Student: The target is a DUF3806 domain-containing protein from Corynebacterium: MLSMDIQQLDAETTAWKDSLLRAAQEAGFHFEPPKLFEDFETMVEQYKQAAASDPDIDVTDIQQMWGIVVGEYLREKMGMEWVVITDDYGTDLAILATAPNGDHVYSCPIIVVGKRFSPDYEPGQLEFFCNQFMVTSLAQLQ

The starting nanobody, numbered sequentially along its chain, is: DVQLVESGGGLVQPGGSLRLSCAASESISNSDIMAWYRQGPGEQRELVAVIYGPFYTKYADSVKGRFTISRDNAKNMVYLLMSNLRPEDTAVYYCNRGEGNPWGQGTQVTVSS

Modelled complex:
């Protein structure tokens, strides 16, 4: 059984996350469906075209920005909080809620988005993940 | 704060092309979201195009297919290639790096017969 440590964001991490949110808002990112997912699909197609010419293309900044945007959407929709989770695999930014029985419901949206940078990405995968996460989380939070 | 200087505007006929340039006073990188905005007479400033990272671009619906944003990080430059210009593209065009960064003076684009 993997151990997990949950910590509130420190001031530096909060400022970083908030600066990305503000930058995304000013740059016209949509935080709500359907535009959120339509724009994501366009971005992944741009990635596929770029990666065909440069397989080692660095997606770090785009992954972080889209992860924060998707994460904020889910956080608002589900009433969750931003936290830092550390486990045996590393330290990641997450959105989390705690059920009445003490169980944690969470997602690491930068990781979730990162998994979509693939030539095998099928349209609608991110939206399906987000919808399934919300359904599953509502069931657990009761 | 980064000083941003826009240039390349001018008077052009409908259907014409212009390339706007944005020179940054310090290094810009793929970590910076860079954008072009415009403000027509009596209008609010509106987002035109965004570039972020090595491949992400986004355009206002009104300019899709006609405008292309690009950048050259080695030269600290951002560009807006405008094609098939229309009278409604007449505006002062601004480059910006996001919240808190001061706006430059912009560059005037006038599309008129």
């Amino acid at each position: 059984m993997l151990s997990m440590d949950i910590q509130q964001l420190d001031a530096e991490t909060t400022a970083w996350k908030d600066s990305l949110l503000r930058a995304a808002q000013e740059a016209g990112f949509h935080f709500e469906p359907p535009k959120l997912f339509e724009d994501f699909e366009t971005m992944v197609e741009q990635y596929k075209q770029a990666a065909a010419s440069d397989p080692d293309i660095d997606v770090t900044d785009i992954q972080q920005m889209w992860g924060i945007v998707v994460g904020e959407y889910l956080r608002e929709k589900m009433g969750m909080e931003w936290v830092v989770i550390t486990d045996d695999y590393g330290t990641d930014l997450a959105i989390l809620a705690t059920a009445p029985n003490g169980d944690h419901v969470y997602s690491c949206p930068i990781i979730v988005v990162g998994k979509r940078f693939s030539p095998d990405y099928e349209p609608g995968q991110l939206e399906f993940f987000c919808n399934q996460f919300m359904v599953t989380s509502l069931a657990q939070l009761q | 704060d980064v000083q941003l200087v826009e240039s390349g505007g001018g008077l052009v006929q409908p259907g014409g092309s212009l390339r706007l340039s944005c020179a940054a006073s310090e290094s810009i990188s793929n970590s910076d979201i860079m954008a072009w905005y415009r403000q027509g007479p009596g209008e609010q400033r509106e987002l035109v195009a965004v570039i972020y990272g090595p491949f992400y671009t986004k355009y206002a619906d009104s300019v899709k297919g006609r405008f292309t944003i690009s950048r050259d990080n080695a030269k600290n430059m951002v560009y807006l290639l405008m094609s098939n210009l229309r009278p409604e593209d007449t505006a002062v065009y601004y480059c910006n790096r996001g919240e808190g960064n001061p706006w430059g003076q912009g560059t005037q684009v006038t599309v008129s017969s």

Tutor: Every structure and outcome here is computed by a prediction model, with nothing measured in a lab.

Student: What happens with Ser31 to Asn in the binder's CDR1, plus Glu99 to Tyr in CDR3?

Tutor: That mutant is a predicted loss. Ser31 hydrogen-bonds to the target's Asp61, whereas Asn only rests against it. Tyr99 keeps the backbone hydrogen bond to the target's Glu26 and reaches its Ala23, but gives up Glu99's salt bridge with its Arg22. Either replacement could be responsible, and the starting design remains the parent.

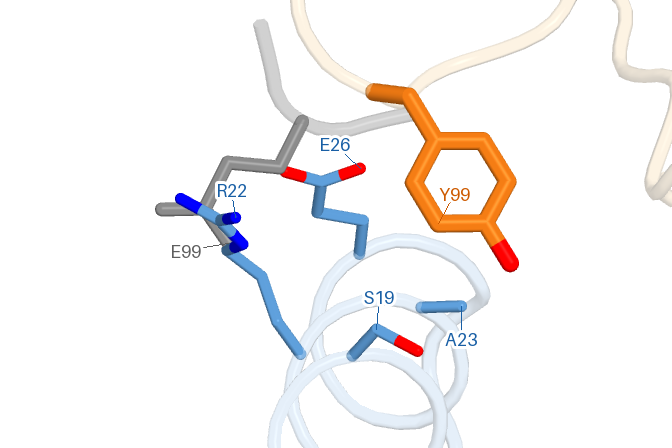
Glu99 to Tyr near target Arg22, Ala23 and Glu26, with the old side chain gray, the new one orange and target residues blue. Only one of the repeated predictions is pictured each time, with dashes for its possible hydrogen bonds; the text counts only contacts that most of the models share.

Student: And Pro54 to Ile, in CDR2?

Tutor: Also a predicted loss. Pro lies against the target's Ile57, and Ile extends that contact to its Asp58, while the binder's Ser31 loses a hydrogen bond to target Asp61. The branched side chain may nudge the binder out of position.

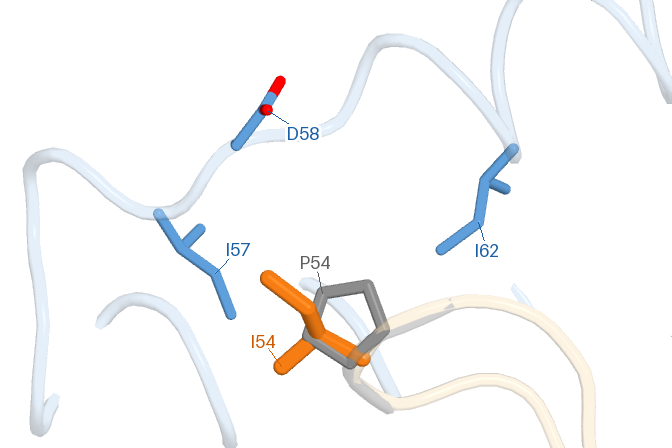
Pro54 to Ile beside target Ile57, Asp58 and Ile62.

Student: How about Ile33 to Val in CDR1, with Phe55 to Tyr in CDR2?

Tutor: The predicted loss is large, and the mutant cannot be placed reliably on the target. In the parent, Ile33 covers the target's Ala23 and Met65, and Phe55 nestles among its Met43, Gln46, Tyr47, Ala50, Ile57, Val59 and Ile62. Removing a carbon may loosen the first contact, or a hydroxyl may fit poorly in that mostly nonpolar pocket.

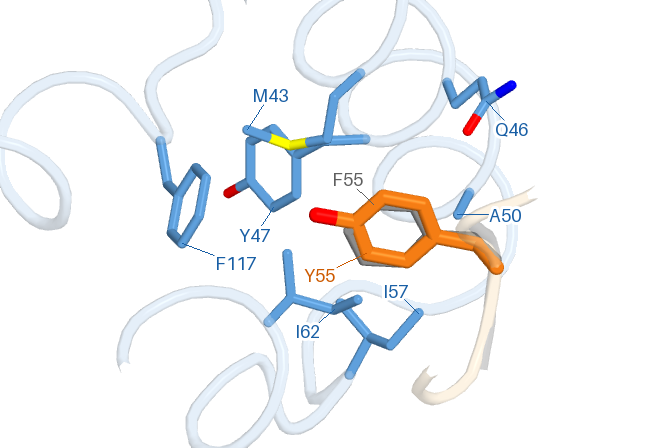
Phe55 to Tyr among target Met43, Gln46, Tyr47, Ala50, Ile57 and Ile62.

Student: What of Pro54 to Ala with Glu99 to Gly?

Tutor: This pair brings a predicted gain and becomes the parent. Ala54 still touches the target's Ile57. Gly99 gives up the salt bridge to target Arg22, but keeps the backbone bond to target Glu26 and removes a negative charge from beside it. Less repulsion or freer loops could help, though neither replacement can be credited alone.

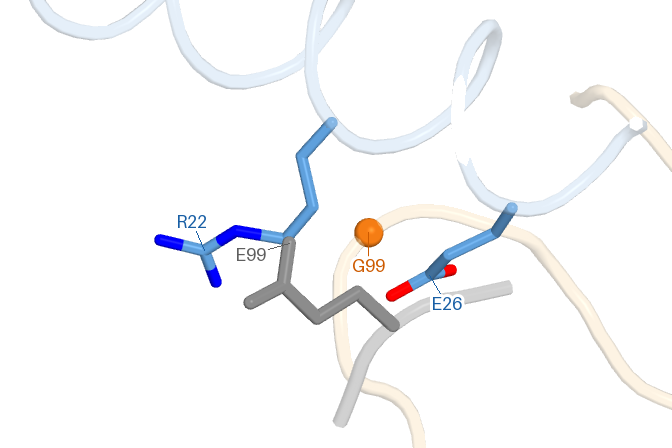
Glu99 to Gly near target Arg22 and Glu26.

Student: From there, Ile33 to Thr and Gly99 to Thr?

Tutor: They give a predicted loss. Ile33 now sits on the target's Ala23, Ala27 and Met65, while Thr only grazes the last two. Thr99 retains the backbone bond to target Glu26. Elsewhere, the binder's Thr57 gains a hydrogen bond to target Gln46, and its Ser31 loses one to target Asp61. Thinner nonpolar contact at 33 is a plausible cause.

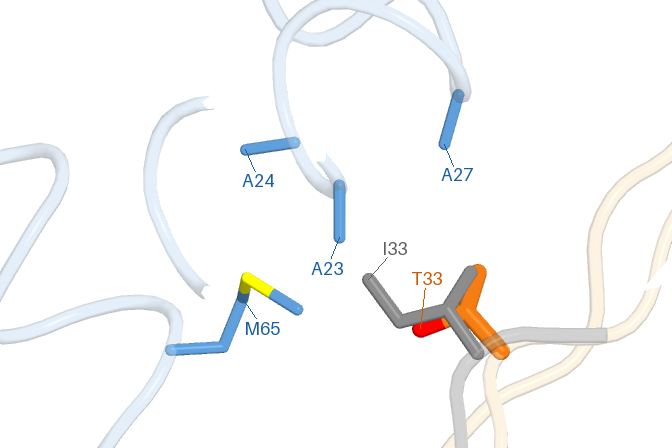
Ile33 to Thr beside target Ala23, Ala24, Ala27 and Met65.

Student: What does Gly98 to Ala do in CDR3?

Tutor: It yields a predicted gain and is carried forward. Gly hardly reaches the target's Ala23 and Glu26, whereas the added methyl settles against that Ala23. It probably fills a small gap beside the helix.

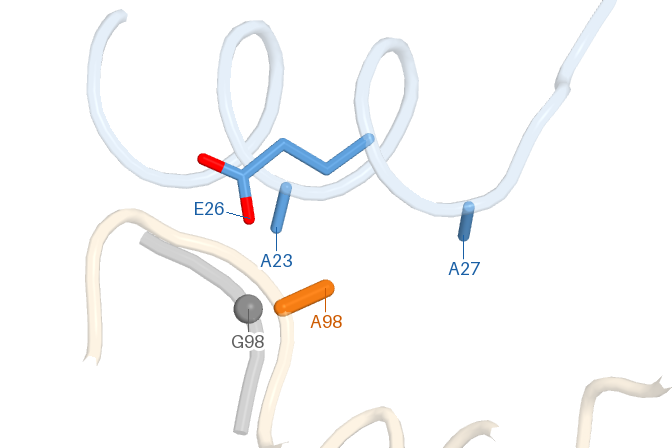
Gly98 to Ala near target Ala23, Glu26 and Ala27.

Student: Suppose CDR2 takes Tyr52 to Arg and Tyr56 to Leu.

Tutor: A large predicted loss follows, with no dependable binding arrangement. The parent's Tyr52 hydrogen-bonds to the backbone of target Asp61 and lies against target Ile62 and Met65. Its Tyr56 covers the target's Phe29, Met43 and Ile62. Removing both rings and adding a charge probably suits this oily surface poorly.

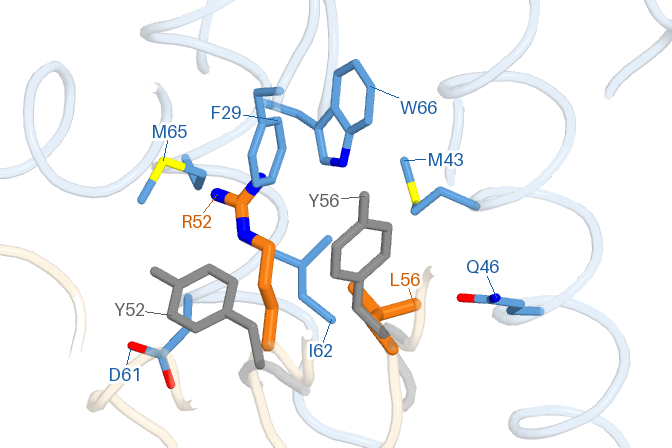
Tyr52 to Arg and Tyr56 to Leu, laid onto the parent's pose near target Phe29, Met43, Asp61, Ile62 and Met65.

Student: And Asn30 to Val in CDR1, with Gly99 to Thr?

Tutor: Here too the predicted loss is large. Residue 30 only brushes the target's Asp61 either way. Thr99 keeps its backbone bond and adds contact with target Ala23, but three other hydrogen bonds disappear: from the binder's Tyr37 and Gly100 to target Glu26, and from its Lys58 to target Gly28. Thr may distort CDR3, although Val30 could contribute.

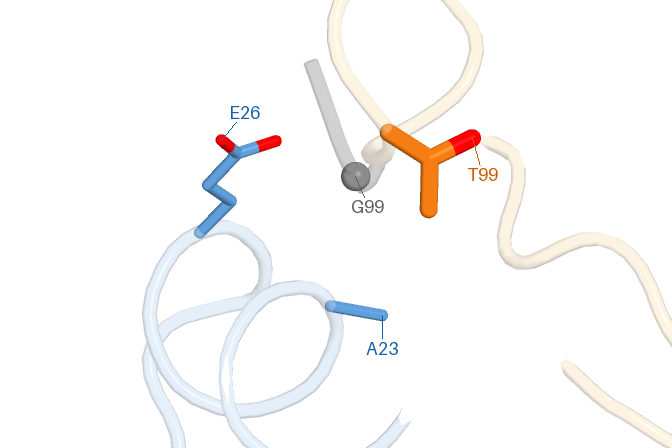
Gly99 to Thr beside target Ala23 and Glu26.

Student: What about Ile33 to Ser alone?

Tutor: That single replacement causes a large predicted loss. Ile's contacts with the target's Ala23, Ala27 and Met65 shrink to a faint touch on Ala27. This suggests the patch needs nonpolar bulk, consistent with the Val and Thr mutants.

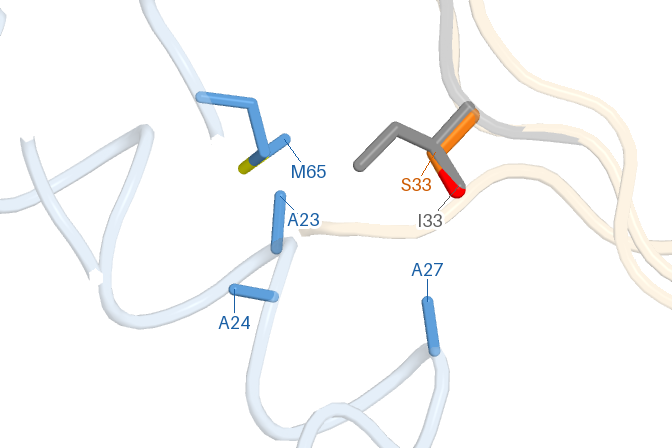
Ile33 to Ser near target Ala23, Ala24, Ala27 and Met65.

Student: How do Tyr52 to Val and Gly53 to Ile fare in CDR2?

Tutor: They produce a large predicted loss. Both new side chains meet the target's Ile62, which Gly53 only skimmed, but Tyr's contacts with target Asp61 and Met65 vanish. The binder's Ala54 leaves target Ile57, and its Phe55 trades target Met43 for Val59. Two adjacent branched residues may reshape the loop.

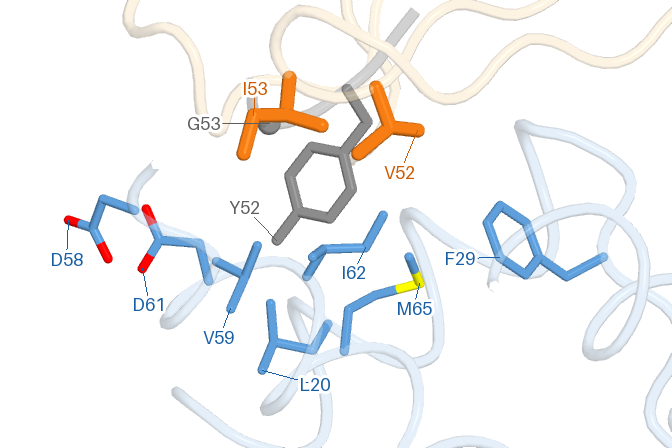
Tyr52 to Val and Gly53 to Ile near target Val59, Asp61, Ile62 and Met65.

Student: Back in CDR3, Ala98 to Met?

Tutor: The result is a predicted loss. Met contacts the target's Glu26 and Ala27 instead of its Ala23. The binder's Ile33 comes away from target Ala27 and Met65, and its Tyr37 loses the bond to target Glu26. The gap seems to fit a methyl, with a long chain displacing its neighbours.

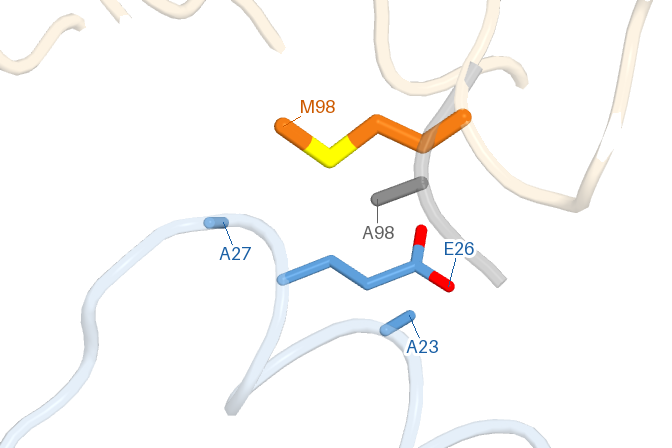
Ala98 to Met beside target Ala23, Glu26 and Ala27.

Student: What does Phe55 to Val do?

Tutor: It leads to a large predicted loss. Val still reaches the target's Tyr47 and Ile57, but no longer its Met43, Gln46, Ala50 or Ile62. The binder's Ser31 also loses its hydrogen bond. Val is nonpolar but apparently too small to fill the pocket.

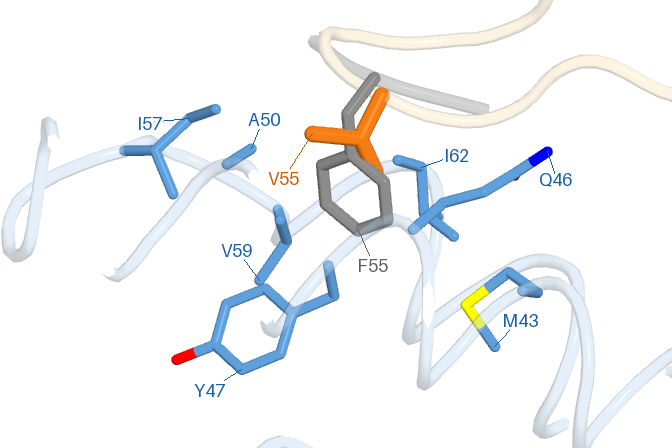
Phe55 to Val among target Met43, Gln46, Tyr47, Ala50, Ile57 and Ile62.

Student: And Ser31 to Tyr?

Tutor: That comes out as a predicted loss. The ring leans on the target's Asp61 without making Ser's hydrogen bond. A small hydroxyl side chain seems better placed to pair with this acidic residue.

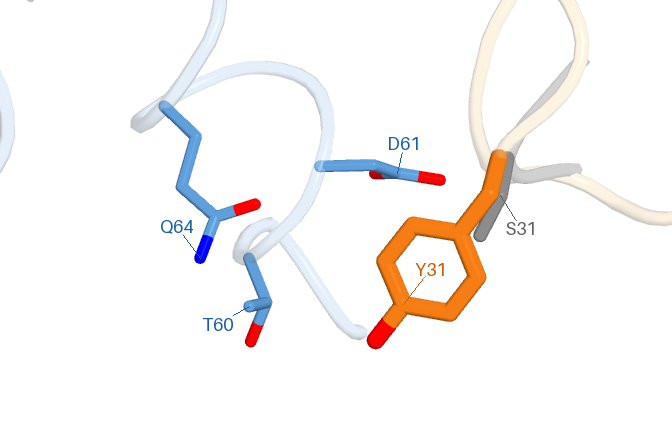
Ser31 to Tyr near target Thr60, Asp61 and Gln64.

Student: Nearby in CDR1, Ser29 to Thr?

Tutor: The prediction is essentially unchanged, and the parent stays. Neither residue makes lasting contact with the target, so the extra methyl presumably has little to affect.

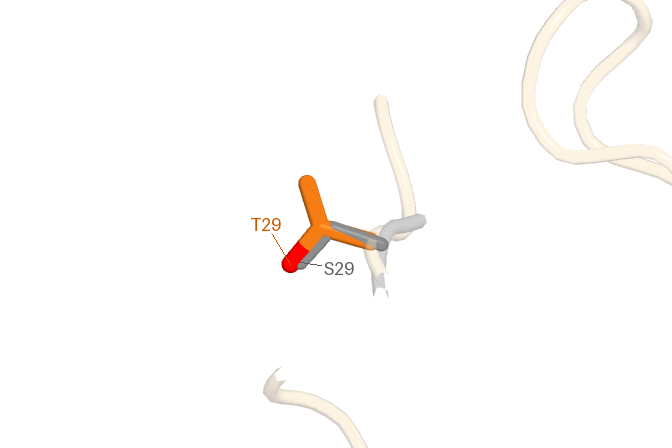
Ser29 to Thr, with no target residue close enough to draw.

Student: What about Tyr52 to Asn?

Tutor: There is no clear predicted gain or loss, so Tyr is kept. Asn only grazes the target's Phe29, Ile62 and Met65, and the binder's hydrogen bonds from positions 52 and 31 to target Asp61 both go. Its Tyr56 does gain contact with target Trp66, which might compensate, but the contacts don't fully explain this tolerance.

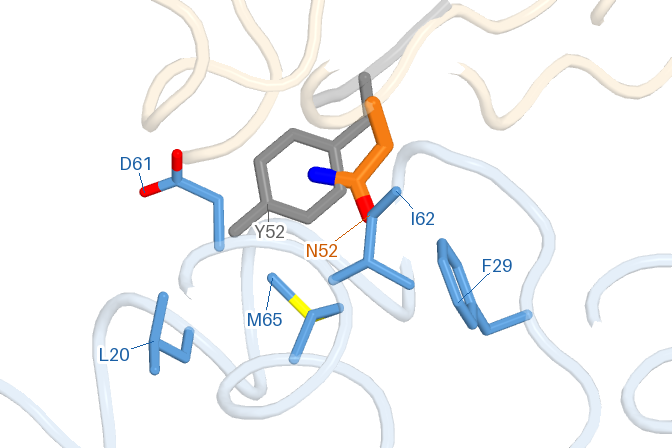
Tyr52 to Asn near target Phe29, Asp61, Ile62 and Met65.

Student: Ser31 to Ile together with Ile33 to Asp?

Tutor: The mutant shows a large predicted loss and has no trustworthy placement on the target. Ile lacks the hydroxyl Ser offers to target Asp61, and Asp would put a charge against the target's nonpolar Ala23, Ala27 and Met65. Both could hurt.

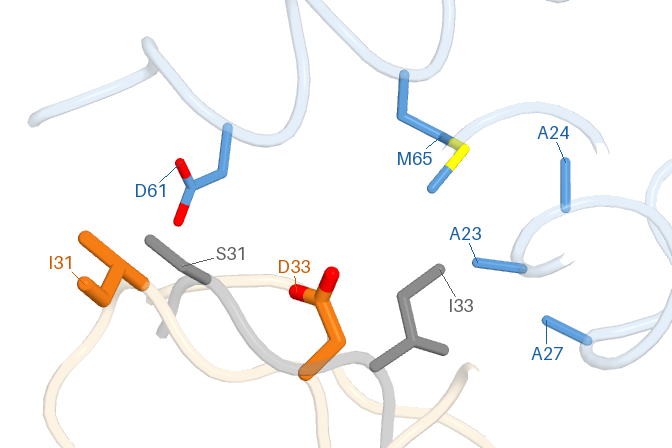
Ser31 to Ile and Ile33 to Asp near target Ala23, Ala27, Asp61 and Met65.

Student: How does Arg97 to Met turn out, in CDR3?

Tutor: As a predicted loss. Arg has only marginal contact with the target's Glu26, and Met has no steady contact at all, so packing explains little. Arg may attract that acidic residue from a distance or support the loop's shape.

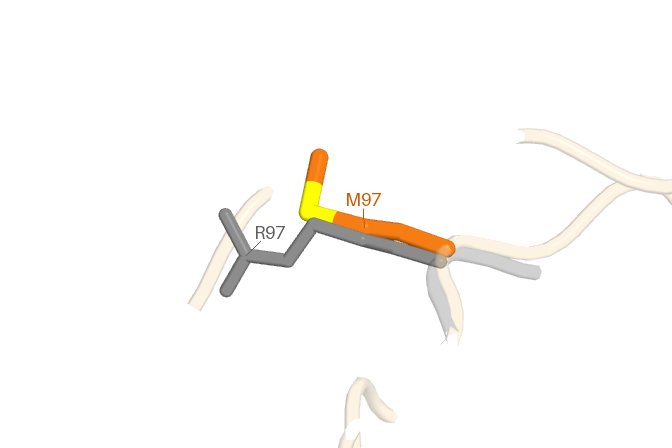
Arg97 to Met, with no target residue close enough to draw.

Student: And Val50 to Met, at the base of CDR2?

Tutor: This one is a predicted gain and is kept. Both side chains rest on the target's Ala27, but with Met the binder's Tyr56 also reaches target Trp66. The longer, flexible chain may help its neighbours settle against the target.

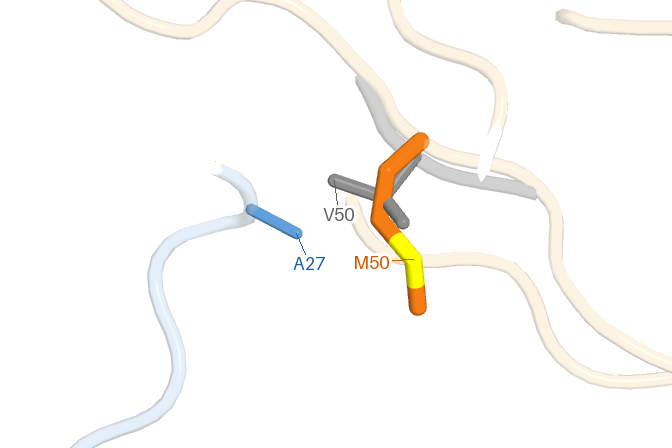
Val50 to Met beside target Ala27.

Student: Which design is best overall?

Tutor: The one carrying Val50 to Met, Pro54 to Ala, Gly98 to Ala and Glu99 to Gly. It shows a large predicted gain over the start, with a confidently modelled interface.

Its sequence is: DVQLVESGGGLVQPGGSLRLSCAASESISNSDIMAWYRQGPGEQRELVAMIYGAFYTKYADSVKGRFTISRDNAKNMVYLLMSNLRPEDTAVYYCNRAGGNPWGQGTQVTVSS

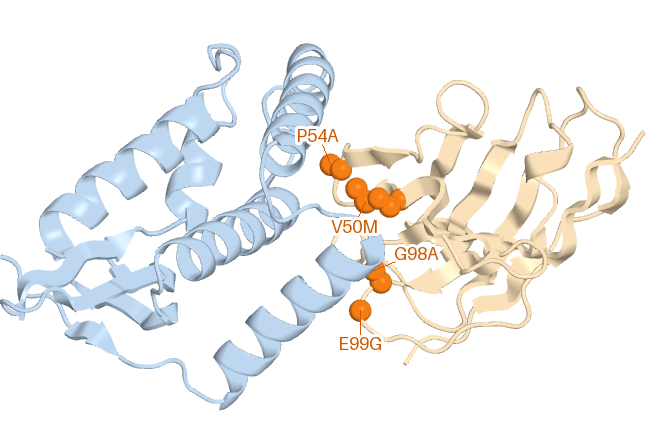
The whole final complex, with the target pale blue, the binder pale orange and side chains that differ from the start as orange spheres.

Student: So what does this target want from a binder?

Tutor: The predictions favor well-fitted nonpolar contacts in two areas. The binder's Phe55 fills the pocket around target Met43, Tyr47 and Ile62, with Tyr56 alongside. Its Ile33, Met50 and Ala98 cover the target helix bearing Ala23 and Ala27, where 33 needs nonpolar bulk, 50 accepts a longer chain and 98 prefers just a methyl.

Around these, the predictions favor Ser31 facing target Asp61, Arg at 97, and a CDR3 backbone that hydrogen-bonds to target Glu26. Ala54 and Gly99 look suitable, though they are only shown to help together. The binder's Lys58 keeps a salt bridge to target Asp39, but its importance is untested. Position 52 tolerates Asn as well as Tyr, and 29 tolerates Thr.

They argue against shrinking Phe55, putting small or polar residues at 33, and adding bulk at 31, 54 or 98.